The starting design is an 89-residue helical minibinder that rests its second, third and fourth helices against a ThiS family protein from Actinomycetes. All structures and binding outcomes here are computer predictions, not measurements.

Target sequence: MVRIVVPAVWTPQGRTDFEGTAGPLDEVIRDFAACHPQFARRLLDADGTPLRYLNICLDDDMIPRHQRVGATVGPDTVVTIISPMAGG

Starting binder: SLVRALRRPDLSRRERRRLLRRLRRDMDSYERRYVRRQIEEAGNASRAERRAIRSYFRFMRRLIDAFLSPDGDSSASDEDLDELLDFFA

In silico complex, binder last:
Amino acid sequence: MVRIVVPAVWTPQGRTDFEGTAGPLDEVIRDFAACHPQFARRLLDADGTPLRYLNICLDDDMIPRHQRVGATVGPDTVVTIISPMAGG
Amino acid sequence: SLVRALRRPDLSRRERRRLLRRLRRDMDSYERRYVRRQIEEAGNASRAERRAIRSYFRFMRRLIDAFLSPDGDSSASDEDLDELLDFFA
């Protein structure tokens, strides 16, 4: 089972852990956004592509933006989405 | 701010390296502020988010160190620097 963890600031006092489907990272993100429309604008651009500046860790490893195309998510992976630092 | 200064279009290589050294020195303070503002004040952050934040700041430190190495131009890319600066935007 894939775990998808969103930033706590996206859902104050709410749930931060969700279930996802293993596969190519971009597909995992698109599937997650489809199941949780309240997060979609934080995850996808207008074309349905994961936002270029989205920050993602797989388990304990940060995935650099330019390496996301080849990244895959295994069935027991924790995918953690990281909110950028606000303000200047 | 330091991050805004790093975004200047006319920044020389020497100026960029000086600003990156300053950013590297200040990284612990940025991490503490991020944790306080985004993790502690939210109240519902998971252990997974806390670990991911530590990993992300470790990644950023490593990236800055790569830019500051003697072979910085060949070992680190402008795309990676752009990603780092987007985090602080």

The binder's second helix lies along target Val9 and Met85, and the following loop reaches target Thr11 to Gly14. The third helix covers a largely nonpolar patch around target Cys57, Met62 and Ile82, while the fourth meets target Pro64 to His66 and also Met85. Every substitution is made in the binder, on the best design so far, called the incumbent.

Is the Arg37Glu/Tyr56Leu mutant expected to be a stronger binder than the starting design? Arg37, in the second helix, has no lasting target contact. Tyr56, in the third, hydrogen-bonds to target Asn55 and lies against Met62 and Ile82.

Yes, it is predicted to be stronger, and it becomes the incumbent. Leu56 keeps the same neighbours without the hydrogen bond, and Glu37 stays out of contact. A compact aliphatic side chain may suit this patch better than a ring, though either substitution could account for the gain.

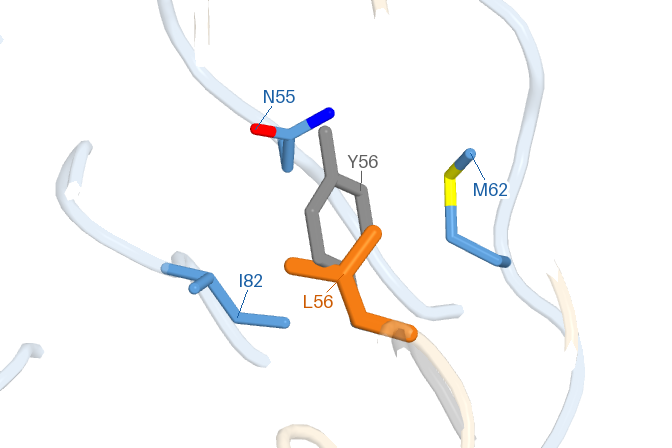
Tyr56Leu beside target Asn55, Met62 and Ile82, with the old side chain gray, the new one orange and target residues blue. The close-ups each come from a single predicted structure, whose polar contacts are dashed; the discussion ignores those that don't recur across predictions.

Is Ala45Leu/Asp80Gly worth making? Loop residue Ala45 only grazes target Ala8, while Asp80, in the fourth helix, hydrogen-bonds to target His66.

Not for binding: no change is expected, so the incumbent stays. Leu45 still only grazes the target, Gly80 loses its contact, and binder Asn44 loses its hydrogen bonds. New contacts from binder Gln38 and Glu41 to target Val9 may offset those losses.

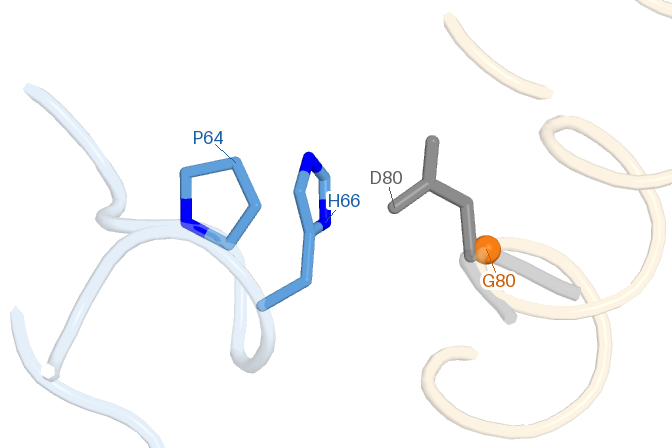
Asp80Gly with target Pro64 and His66.

Would Tyr34Phe tighten or loosen the modelled grip on the target? Tyr34, in the second helix, hydrogen-bonds to the backbone and side chain of target Ser83 and leans on Met85.

Neither, by the prediction, and it is not kept. Without the hydroxyl, Phe34 gives up the hydrogen bonds but touches target Ile82 as well as Met85. Those bonds seem dispensable, or else the new nonpolar contact makes up for them.

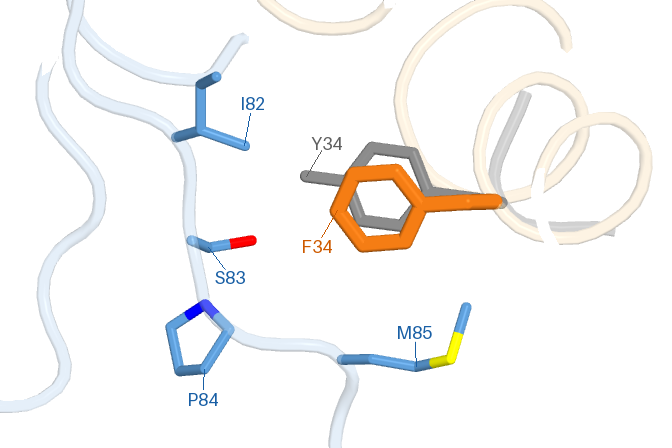
Tyr34Phe with target Ile82, Ser83, Pro84 and Met85.

Is Phe59Asp/Phe87Leu expected to bind more strongly than the incumbent? Phe59, in the third helix, covers target Met62 and Pro64. Phe87, in the fourth, sits against target Pro84 and Met85 and shares a backbone hydrogen bond with the latter.

No, it is predicted to be far weaker and is discarded. Asp59 scarcely reaches target Met62, and Leu87 keeps the backbone bond but loses the packing. Removing both rings and placing a charge beside nonpolar surface probably explains the large drop, but the blame cannot be divided between the substitutions.

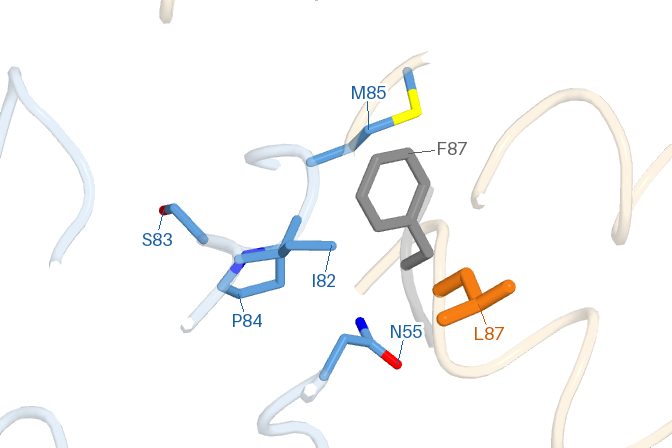
Phe87Leu with target Asn55 and Ile82 through Met85.

Would Leu56Val/Phe88Ser pay off? Leu56 nestles among target Asn55, Met62 and Ile82, and Phe88, near the binder's end, touches target Met85.

Not for binding, which is predicted to stay about the same, so the incumbent remains. Val56 reaches the same target residues, Ser88 has no stable contact, and binder Met60 now meets target Met62. Position 56 appears to accept a smaller aliphatic group, and the ring at 88 can be spared, at least in this pairing.

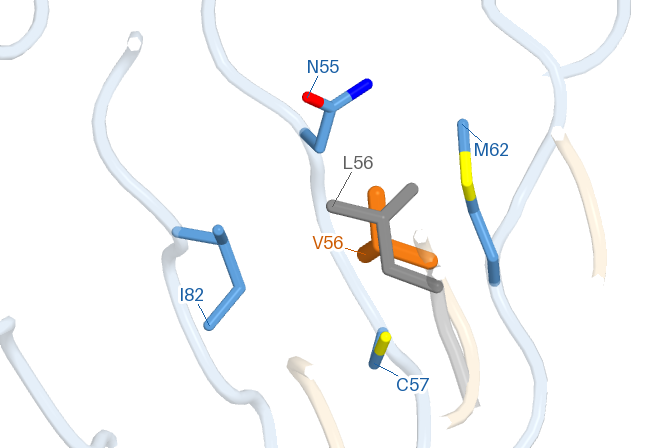
Leu56Val with target Asn55, Cys57, Met62 and Ile82.

Would Phe87Met firm up or loosen the computed hold? The Phe87 ring rests on target Pro84 and Met85, alongside the backbone hydrogen bond to Met85.

Loosen it, the prediction says, so Phe87 stays. Met87 merely brushes target Asn55, Met62 and Met85, and the backbone bond is gone. Being hydrophobic is apparently not enough here: a flat, rigid ring may seat this end of the helix in a way that a flexible chain cannot.

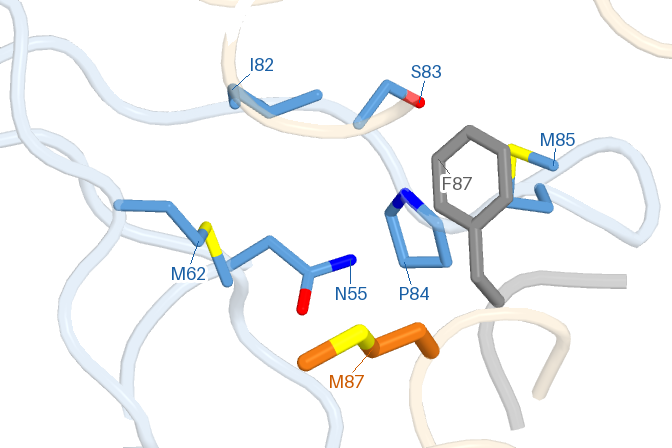
Phe87Met with target Asn55, Met62 and Ile82 through Met85.

Is the Asp80Leu mutant predicted to be a stronger binder than the incumbent? Asp80 offers its carboxylate to target His66 in a hydrogen bond.

No, its computed binding is weaker, and Asp80 is retained. Leu80 touches the histidine but cannot hydrogen-bond through its side chain, and binder Gln38 loses a bond to target Ser83. Since the earlier mutant with Gly80 also loses the histidine bond without a net penalty, the trouble may lie in nonpolar bulk at a polar spot.

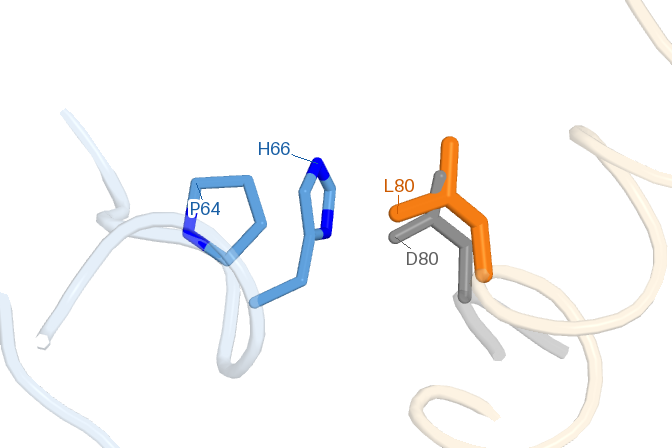
Asp80Leu with target Pro64 and His66.

Is there anything to gain from Asn44Asp/Glu79Asp? Loop residue Asn44 hydrogen-bonds to the backbone of target Thr11 and Gly14 and touches Gln13. Glu79, in the fourth helix, just skims target His66.

Probably not; binding is predicted to fall, and the pair is dropped. Neither aspartate holds a steady contact, and binder Asp80 loses its bond to target His66. The lost loop bonds are a plausible cause, although this mutant alone cannot establish that.

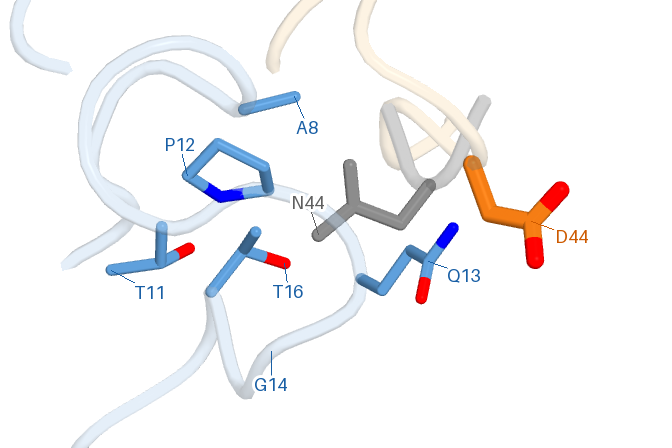
Asn44Asp with target Ala8, Thr11 through Gly14, and Thr16.

Would Phe88Tyr tighten or loosen the predicted grip? Phe88 lies against target Met85, and the substitution adds only a hydroxyl to its ring.

The modelled grip loosens, so Phe88 stays. Tyr88 makes no lasting contact, and neighbouring binder Phe87 loses its backbone bond to target Met85. Because the mutant with Ser88 is tolerated, the likelier problem is that a large ring with a polar tip disturbs the nearby interface.

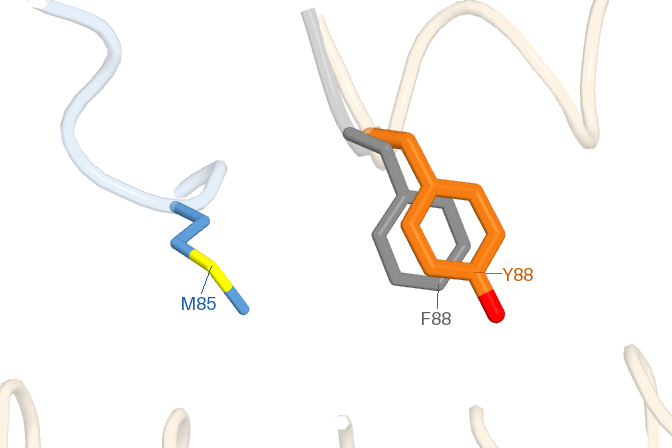
Phe88Tyr with target Met85.

Is Glu83Lys expected to make a stronger binder than the incumbent? Binder Glu83, in the fourth helix, lies along target Pro64 and Arg65 and hydrogen-bonds to the arginine's backbone.

No, a weaker one is predicted, and it is set aside. Lys83 touches target Asn55 and Arg65 but loses the backbone bond. Lysine cannot accept a hydrogen bond from a backbone NH, and its positive charge may also be unwelcome beside an arginine.

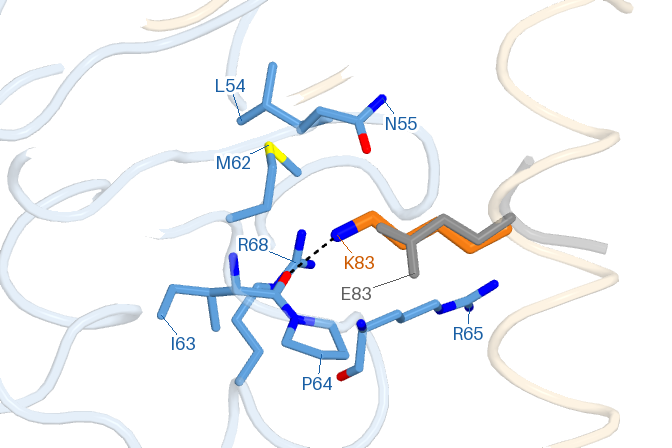
Glu83Lys with target Asn55, Pro64, Arg65 and their neighbours.

Is Asn44Asp worth making by itself? The Asn44 amide links the binder's loop to the backbone of target Thr11 and Gly14, next to Gln13.

Probably not; a loss of binding is expected, and Asn44 stays. Asp44 again has no stable contact, and this time the loss belongs to it alone. Aspartate has nearly the same shape but lacks the amide NH2, which suggests that the target's backbone carbonyls need a hydrogen-bond donor here.

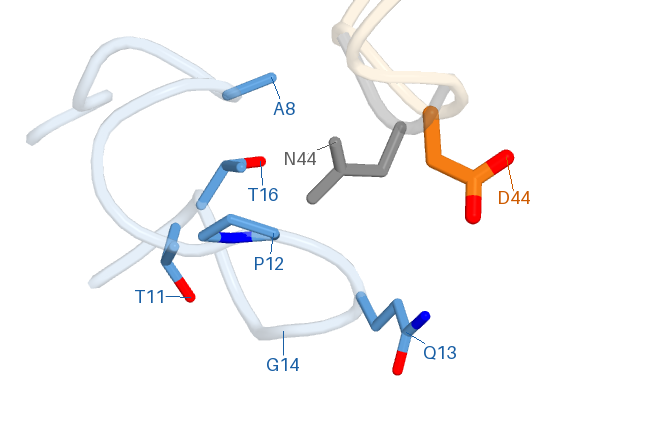
Asn44Asp beside target Thr11, Gln13, Gly14 and nearby residues.

Would Glu83Gln strengthen or slacken the modelled hold? Glu83 bonds to the backbone of target Arg65 while resting against that residue and Pro64.

Strengthen it, according to the prediction, and this mutant becomes the incumbent. Gln83 keeps those contacts and adds a hydrogen bond to target Asn55. An amide can both accept and donate, so it can probably bridge these partners in a way that neither glutamate nor lysine manages.

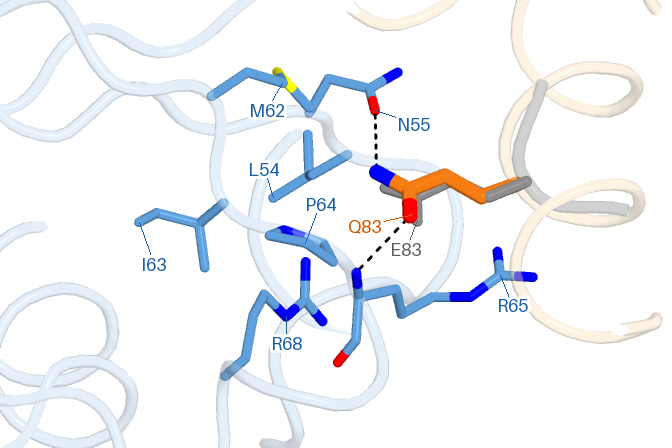
Glu83Gln with target Asn55, Pro64, Arg65 and their neighbours.

Is the Glu79Asp mutant expected to be a stronger binder than this new incumbent? Here Glu79 rests against target His66.

No, the two are predicted to be equivalent, and Glu79 is kept. Asp79 trades the histidine contact for salt bridges with target Arg52 and Arg65. Such pairs may gain little once the cost of drawing charges out of water is paid.

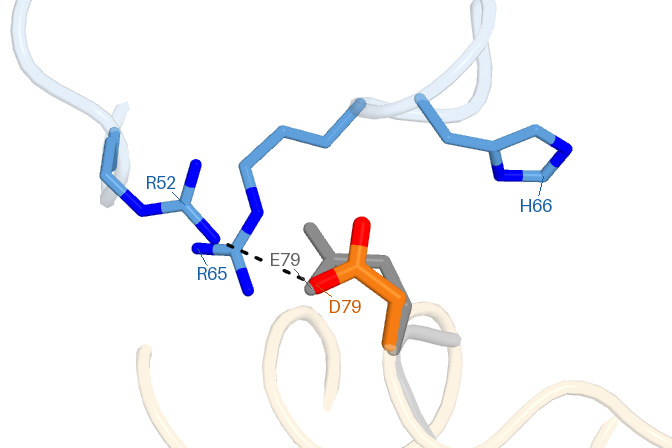
Glu79Asp with target Arg52, Arg65 and His66.

Is Arg4Ala/Asp73Ser worthwhile? Neither Arg4, in the first helix, nor Asp73, in a loop, is in regular contact with the target.

Not for binding; no change is expected, and the incumbent stands. Ala4 and Ser73 also stay clear of the target, which is presumably why removing these charges matters so little.

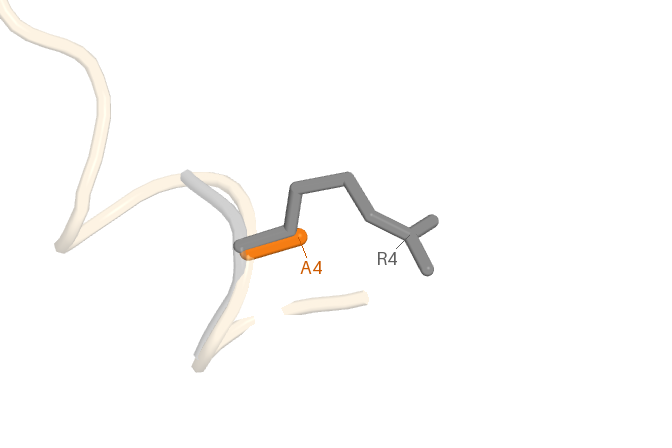
Arg4Ala, with no target residue near enough to be drawn.

Would Asp26Asn tighten or loosen the predicted grip? Asp26 sits in the second helix without a steady partner on the target.

Likely neither, as computed binding is about the same, and it is not carried forward. Asn26 finds no partner either, so the target seems indifferent to this charge.

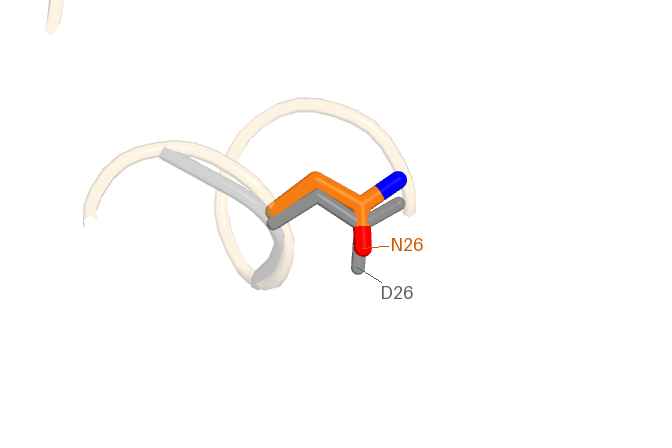
Asp26Asn, with no target residue within drawing range.

Is Tyr34Ala/Phe59Trp expected to bind more strongly than the incumbent? Tyr34 hydrogen-bonds to target Ser83 and touches Met85, while Phe59 lies over target Met62 and Pro64.

Yes, stronger binding is predicted, and both substitutions join the incumbent. Ala34 still touches target Met85, and Trp59 settles on target Met62. Binder Gln38 gives up bonds to the target's Ser83 side chain and Ala86 backbone and takes up the Ser83 backbone. Binder Phe87 now touches that serine too, and binder Ser46 bonds to target Arg3. Alanine may leave room for its neighbours to settle, and tryptophan may cover the methionine better, but neither is tested alone.

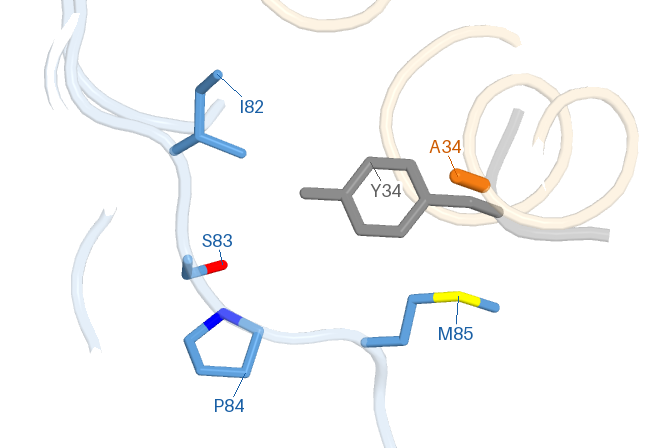
Tyr34Ala with target Ile82, Ser83, Pro84 and Met85.

Is Glu79Asp worth making on this background? Glu79 still leans on target His66.

Not for binding, where no change is predicted, so the incumbent is kept. Asp79 again forms salt bridges with target Arg52 and Arg65, while binder Asp82 loses its own bridge to Arg65. The acidic residues may simply be taking turns with the same partner.

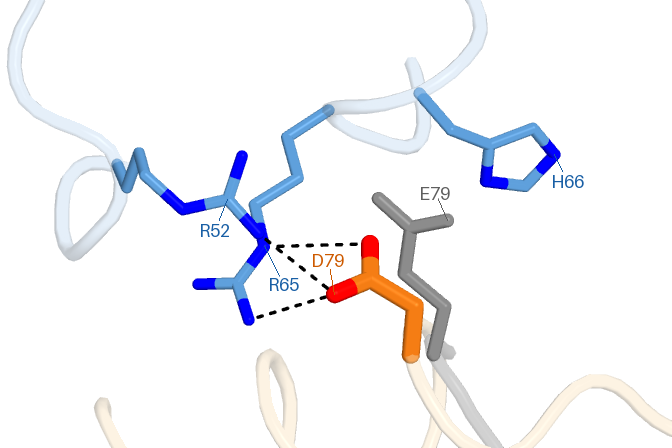
Glu79Asp beside target Arg52, Arg65 and His66.

The best design overall carries Tyr34Ala/Arg37Glu/Tyr56Leu/Phe59Trp/Glu83Gln. It is predicted to bind far better than the starting design, with a confidently modelled interface.

Final binder: SLVRALRRPDLSRRERRRLLRRLRRDMDSYERRAVREQIEEAGNASRAERRAIRSLFRWMRRLIDAFLSPDGDSSASDEDLDQLLDFFA

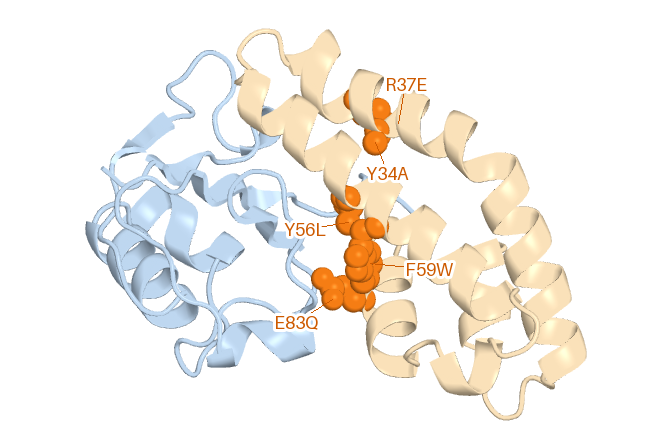
The final complex, with the target pale blue, the binder pale orange and side chains that differ from the start as orange spheres.

Against this target, the predictions favor nonpolar cover for its Met62, Ile82, Pro84 and Met85. On the binder, that means an aliphatic residue such as leucine at 56, an aromatic ring at 59 and phenylalanine at 87. Tryptophan at 59 is favored together with alanine at 34, and leucine at 56 together with glutamate at 37. Where the target presents its backbone, the predictions favor neutral amides: binder Asn44 for target Thr11 and Gly14, and binder Gln83 for target Arg65, with a further bond to target Asn55.

They disfavor aspartate at binder position 44, leucine at 80, lysine at 83, methionine at 87 and tyrosine at 88, and above all the combined loss of rings in Phe59Asp/Phe87Leu. New salt bridges from position 79, and removal of the noncontacting charges at 4, 26 and 73, bring no predicted gain.